The target is an Immunity protein 30 domain-containing protein from Chitinophaga.

Target sequence: MKLKTDALHSLKDKLLNWQQLSEQELETYIREFEKIPRAEVSTFYTPVLSDNELGAILVAIGIQFPDNVKLQINVVSALGNMVWRYGLTPTDAMFDYLVAASGNRKVNFYVALHIRVFPQYQTWAKRWEYLLSVPDIAPRKKAIVVFYDTVKQQLEKNDPMTLEVKLVIIKKIQAMLNEEDLHPYLKDEYLATLSAIVEQ

Starting binder sequence: MSLIEQYDEEIKKMEELIEDILENSKDDDDKKKVQDQIDNIKAHFYLRLDRILQKLNKKGEIGNVPPEYRFLVKKFYGF

This is the structural model for those sequences.
Amino acid sequence: MKLKTDALHSLKDKLLNWQQLSEQELETYIREFEKIPRAEVSTFYTPVLSDNELGAILVAIGIQFPDNVKLQINVVSALGNMVWRYGLTPTDAMFDYLVAASGNRKVNFYVALHIRVFPQYQTWAKRWEYLLSVPDIAPRKKAIVVFYDTVKQQLEKNDPMTLEVKLVIIKKIQAMLNEEDLHPYLKDEYLATLSAIVEQ
Amino acid sequence: MSLIEQYDEEIKKMEELIEDILENSKDDDDKKKVQDQIDNIKAHFYLRLDRILQKLNKKGEIGNVPPEYRFLVKKFYGF
């Protein structure tokens, strides 16, 4: 335990000096760093993984290298898991970075997976326009499930939908119901979700 | 019902559904089709488990989740 905690503090120290590091060094250190908040949760990691100074540095690095796909994916994943699992305070800068990263076709699935954990998502004016685009993201089968789960999240939060948004969501869920060999449990779940959308 | 109990119930339900899919498959069934059914169940349940983990995080209770269950998203979504 102490050795893994020491490795985490060493990675933090390297990232705190990020402006002195090459892009290749940053890609390597961020790849190693990202594994920790994604892996087994430990309260010994919380002092580092909830540190907003480090979170702001991850955003700054992500902004600097927008075309480095591996770095982008790992920054998005690290921020999402740090917020979700370790109580990193979500900031507008982190959210704005994720919105920008969603424009990259090779990164956008990981944004779709993580962006909805930020409270800024709930007041984002484009959240429904964004969500309706998610089923077309690669890999499509997983993206459709992320779309569906996010619809359920917003229903649970009583997030109002316009009629136009409702009709598109209903059409997309009806297409999921028509999937050949759909398990009866999921069929019942999708029908319940359609009912909830109609009654909103 | 506590969030930890909700979490355990979701894992138990997912495991039951996967077992049901496997028991109902035949030797001449399309192996890709069976795997797609299992993957679809896992995809849904791993995101539900992530949502419960979010709620546990908001309550400061995430340390109460057994370690073997905290990483299901990683195992399936491959990041």

Every structure and binding outcome described here is a computational prediction, not a measurement.

The first variant applies I62L/K74F/F79H to the starting design, the initial reference. Binder Ile62 has no steady contact, Lys74 rests against target Arg38, and Phe79 against target Arg38 and Tyr110. Predicted binding is improved, and this variant becomes the reference. Leu62 reaches target Val41, Phe74 adds target Ala39, and His79 lies against target Ile73 and Tyr110 while hydrogen bonding to Asn74. The added nonpolar contact and the hydrogen bond may both help.

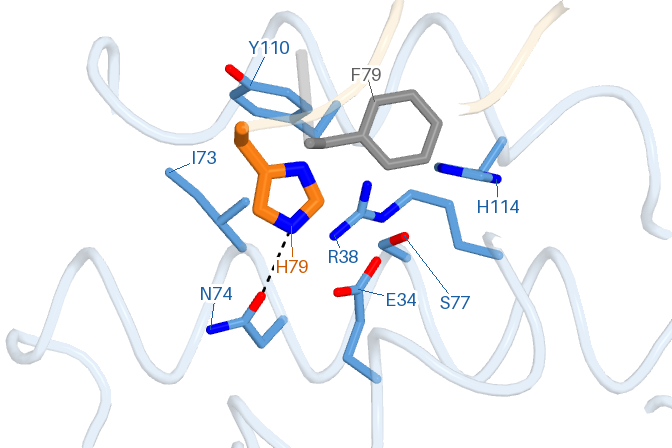
F79H near target Ile73, Asn74 and Tyr110, with the old side chain gray, the new one orange and target residues blue. Throughout, dashed lines are the polar contacts of just the one model drawn; only those that persist from model to model count as bonds in the text.

Next comes F45Y/R51K/F71Y. Binder Phe45 touches target Tyr185, Arg51 forms a salt bridge with target Asp149, and Phe71 covers target Ala39 and Glu40. The result is a large predicted loss. These contacts all survive, and Tyr45 even adds a hydrogen bond to target Tyr185, so they do not explain the drop.

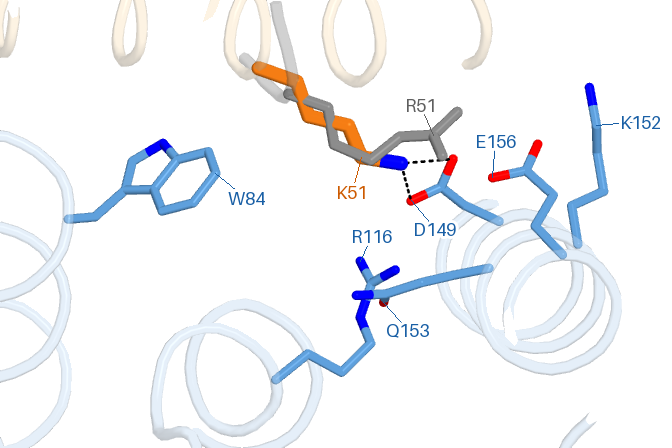
R51K beside target Arg116 and Asp149.

F45Y/R51Q again changes the binder residues facing target Tyr185 and Asp149. Predicted binding is greatly reduced, and the binder cannot be placed reliably. Neutral glutamine cannot form the salt bridge, but lysine kept it and also fared badly. Either arginine itself matters or the shared F45Y is harmful, or both.

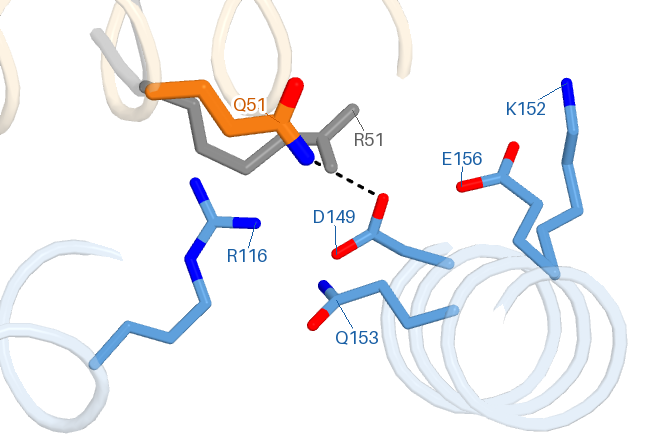
R51Q with target Arg116, Asp149 and Lys152.

In F45A/R70E/F71K, the outgoing binder phenylalanines touch target Tyr185, Ala39 and Glu40, while Arg70 only grazes target Ala39 and Val41. This gives a predicted loss. Ala45 and Lys71 hold no steady contact, and Glu70 just brushes target Val41. Removing the aromatic packing is a likely cause.

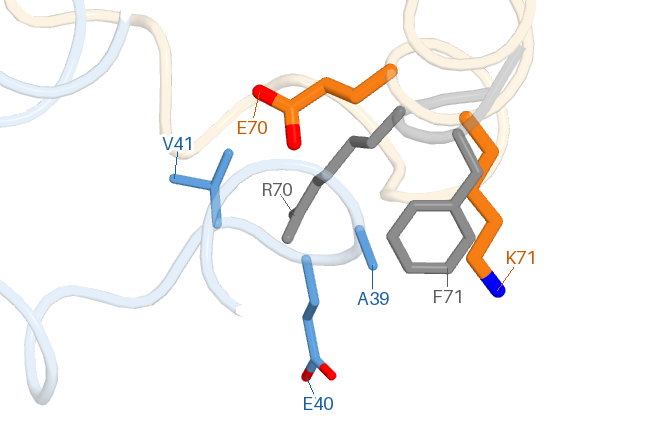
R70E and F71K near target Ala39, Glu40 and Val41.

K33Y/Q54Y/L62K replaces binder Lys33, which pairs with target Asp181, along with Gln54 on target Trp84 and Leu62 on target Val41. A large predicted loss follows, with no dependable model of the complex. Tyrosine cannot keep the salt bridge and lysine is a poor partner for valine, but either explanation is conjecture.

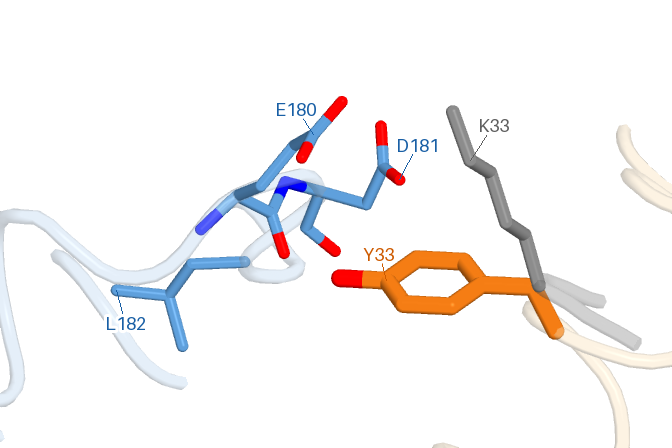
K33Y, overlaid on the reference pose, near target Glu180 and Asp181.

Q37V/N40T/R51D alters the binder's second helix, where Gln37 hydrogen bonds to the backbone of target Asp181, Asn40 touches target Leu186, and Arg51 pairs with target Asp149. Predicted binding falls sharply, and the binding arrangement is uncertain. Repulsion between the new Asp51 and target Asp149 is plausible, though the other replacements may contribute.

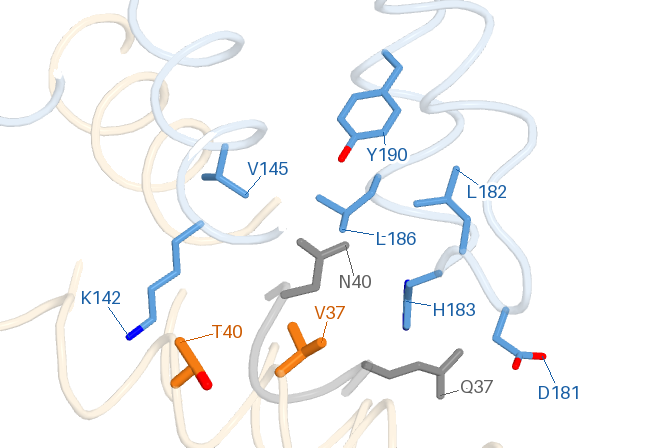
N40T and Q37V, overlaid on the reference pose, with target Val145, Asp181 and Leu186.

In E9K/N40F/Q54M, binder Glu9 has no steady partner, Asn40 meets target Leu186, and Gln54 meets target Trp84. The variant brings a predicted gain and becomes the reference. Phe40 spreads across target Lys141, Val145 and Leu186, Met54 lies along target Trp84 and Arg85, and Lys9 stays unengaged. Broader nonpolar contact seems to outweigh the loss of polar links, including the salt bridge from binder Asp36 to target Lys141.

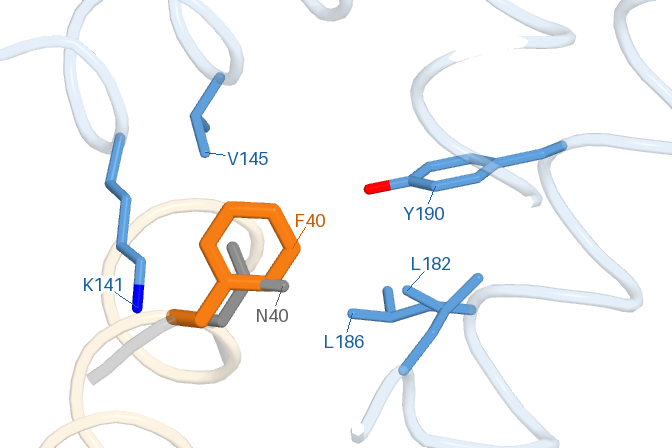
N40F among target Lys141, Val145 and Leu186.

Q37R/G78D changes binder Gln37, which leans on target Asp181, and Gly78, which hardly reaches target Arg38. Predicted binding is improved, so both replacements join the reference. Asp78 forms a salt bridge with target Arg38, whereas Arg37 touches target Asp181 without forming one. The new charge pair is a likely contributor, as is binder Phe76 settling onto target Phe109 and Leu113.

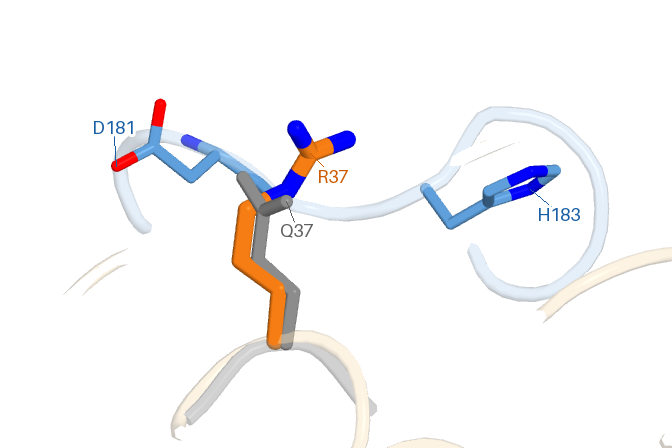
Q37R next to target Asp181 and His183.

With K13R/A43G, the residues replaced are binder Lys13, on target Tyr185, and Ala43, on target Val145. The outcome is a predicted loss. Arg13 keeps its partner, but Gly43 scarcely reaches target Val145. Glycine removes a methyl group and tends to destabilize helices, which could account for the loss, although K13R may share the blame.

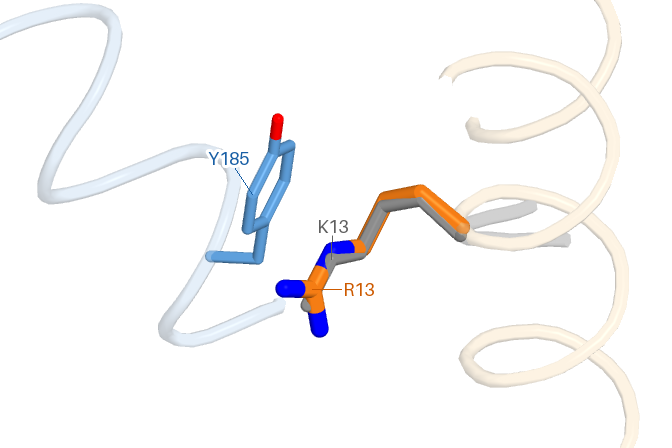
K13R against target Tyr185.

K13R/I41V/A43G repeats that pair and also shortens binder Ile41, which sits against target His183 and Leu186. Predicted binding is reduced. Arg13 remains on target Tyr185, while Val41 and Gly43 keep only faint contact with target Leu186 and Val145, respectively. The smaller residues probably leave this nonpolar surface poorly covered.

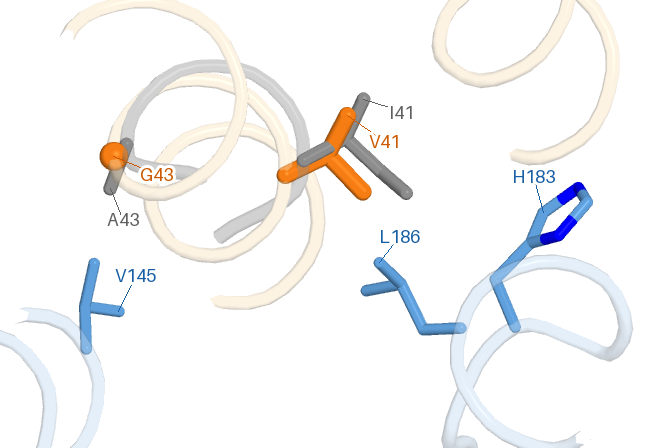
I41V and A43G facing target Val145, His183 and Leu186.

D36Y/M54V replaces binder Asp36, now without a steady partner, and Met54, which lies on target Trp84 and Arg85. A predicted loss results. Tyr36 gains contact with target Lys141 and Val54 keeps methionine's partners, but binder Asn57 loses its hydrogen bond to the backbone of target Arg85. Short, branched valine may suit this helical site less well.

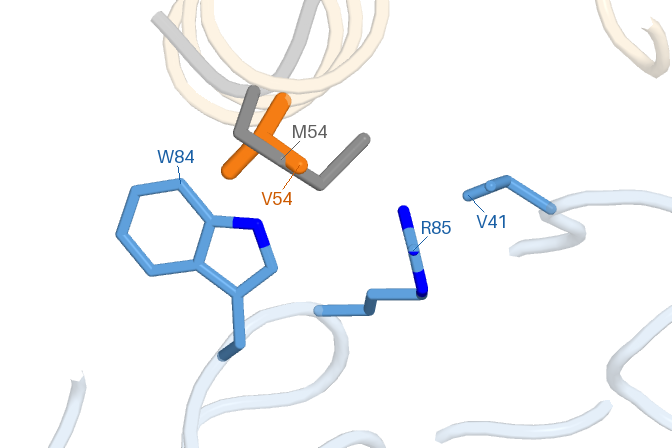
M54V near target Val41, Trp84 and Arg85.

In R48K/L56M, binder Arg48 starts out paired with target Glu189, close to the like charge of target Lys152, and Leu56 has no steady contact. Predicted binding is reduced. Lys48 retains the salt bridge and hydrogen bonds to target Tyr185, while Met56 stays unengaged. The local contacts offer no explanation, though binder Phe71 and Phe74 both leave target Val41.

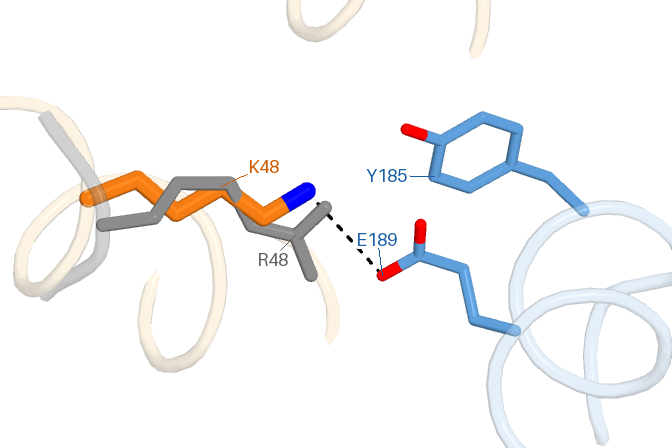
R48K with target Tyr185 and Glu189.

I4L/R48K/P67K combines the same replacement opposite target Glu189 with changes at binder Ile4 and Pro67, neither in steady contact. Here the predicted loss is large. Leu4 and Lys67 find no partner, and Lys48 lacks the salt bridge, only skimming target Tyr185. Lysine may hold that bridge less reliably than the longer arginine, and the other replacements could affect the binder's fold.

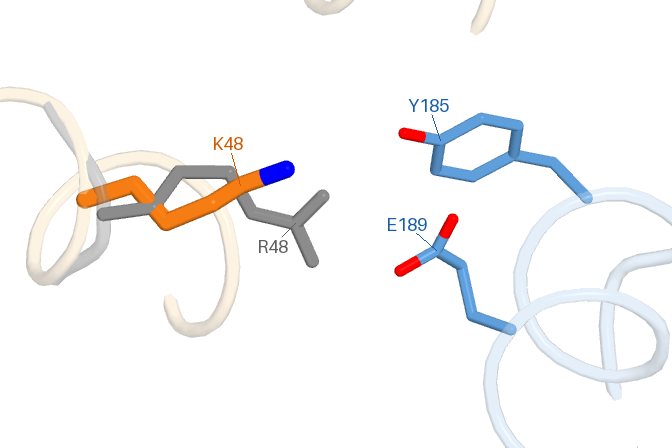
R48K in this variant, beside target Tyr185 and Glu189.

K13R/K55A/L56M changes binder Lys13, on target Tyr185, and the unengaged Lys55 and Leu56. Predicted binding is reduced. Contacts at these positions stay as they were, but binder Phe71 leaves target Val41 and Phe76 leaves target Phe109, so the effect may be indirect.

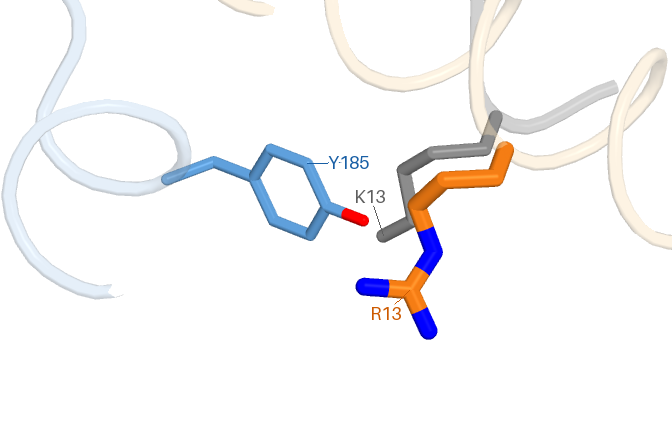
K13R alongside target Tyr185.

F40N/M54Q/H79F restores three starting residues. In the reference, binder Phe40 covers target Lys141, Val145 and Leu186, Met54 covers target Trp84 and Arg85, and His79 engages target Arg38, Ile73, Asn74 and Tyr110. The variant shows a large predicted loss. Asn40 makes only glancing contacts, Gln54 keeps just target Trp84, and Phe79 moves to target Lys142. This supports the value of the earlier replacements as a group, without separating them.

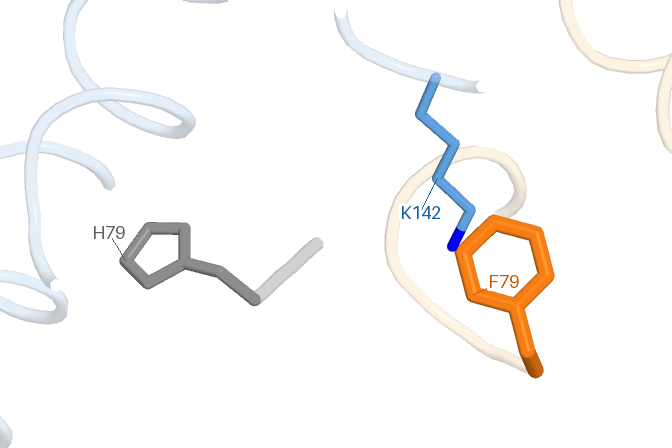
H79F near target Lys142, with the reference binder overlaid on the variant's pose.

K13R/R48K/R70Q alters the binder's partners for target Tyr185 and Glu189, plus Arg70, which now has no steady contact. Predicted binding is strongly reduced. Arg13 stays on target Tyr185, and Gln70 grazes target Val41 and Arg85. Lys48 hydrogen bonds to target Tyr185 but lacks the salt bridge, whose absence again accompanies a large loss and may contribute to it.

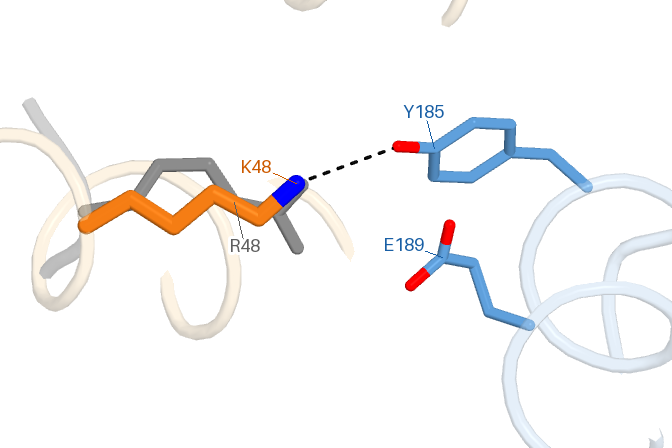
R48K opposite target Tyr185 and Glu189.

In K13R/D36E, binder Lys13 touches target Tyr185 and Asp36 has no stable partner. The pair yields a predicted loss. Arg13 keeps the contact, and Glu36 only just reaches target Lys141. Binder Phe76 comes away from target Phe109, Leu113 and Val146, which may matter, although its link to these replacements is unclear.

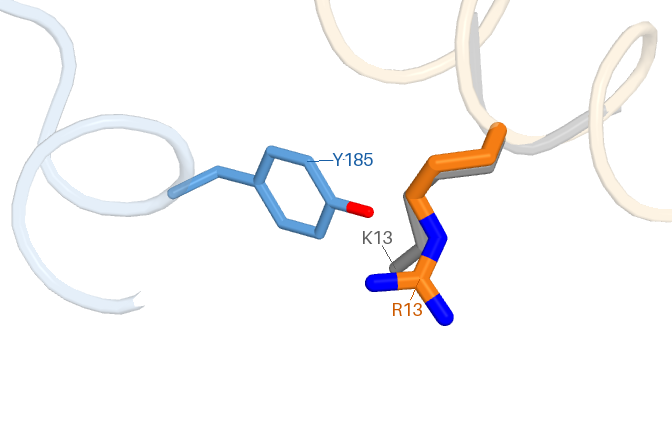
K13R and the neighboring target Tyr185.

K13R/L17V/G63D replaces binder Lys13 and Leu17, both on target Tyr185, and the unengaged loop residue Gly63. Predicted binding drops steeply. Arg13 and Val17 still touch target Tyr185, Val17 adds target His183, and Asp63 finds no partner. These contacts do not explain the loss, but valine in a helix or the removal of a loop glycine could strain the binder.

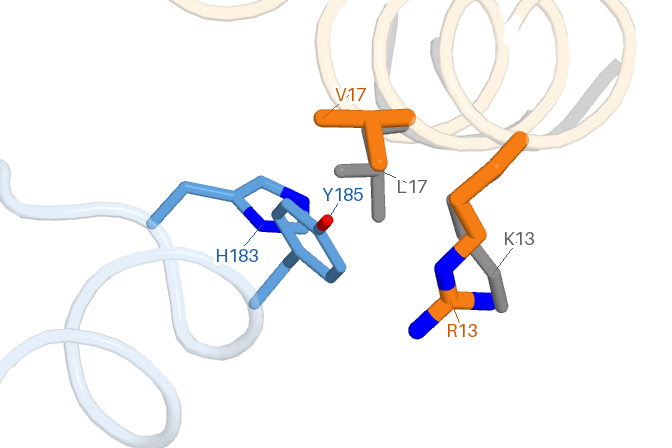
L17V and K13R near target His183 and Tyr185.

The best design overall is the reference established by Q37R/G78D. It carries E9K/Q37R/N40F/Q54M/I62L/K74F/G78D/F79H, and shows a large predicted gain over the start with a confidently modelled interface.

Final binder sequence: MSLIEQYDKEIKKMEELIEDILENSKDDDDKKKVQDRIDFIKAHFYLRLDRILMKLNKKGELGNVPPEYRFLVFKFYDH

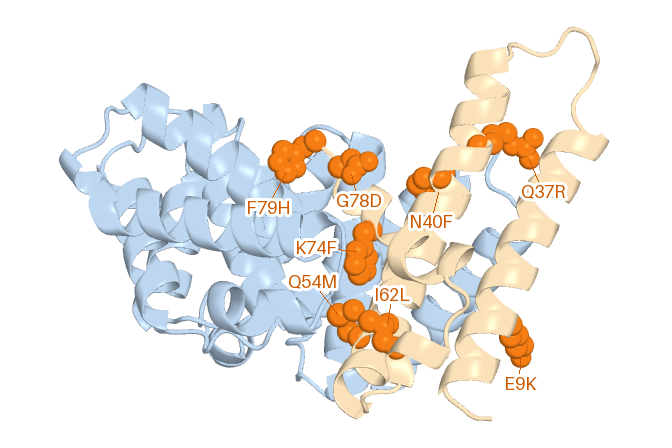
The whole final complex, with the target pale blue, the binder pale orange and side chains that differ from the start as orange spheres.

The predictions favor broad nonpolar coverage along the binder's second helix: Phe40, Ile41, Ala43 and His44 over the target's Val145 and Leu186 surface, Phe45 on target Tyr185, and Met54 on target Trp84 and Arg85. Further along the binder, they favor hydrophobic Leu62, Phe71 and Phe74 around target Val41, and Phe76 on target Phe109 and Leu113. The preferred charge pairs are binder Lys33 with target Glu180 and Asp181, Arg48 with target Glu189, Arg51 with target Asp149, and Asp78 with target Arg38. Binder His44 and His79 combine packing with hydrogen bonds to target Tyr190 and Asn74, respectively.

The predictions disfavor shrinking the binder's packed side chains at positions 40, 41, 43 and 54, or replacing Phe45, Phe71, Arg48 or Arg51, even conservatively. Every variant containing K13R also shows a predicted loss. Because no replacement is tested alone, these preferences are firmer for the combinations than for any single position.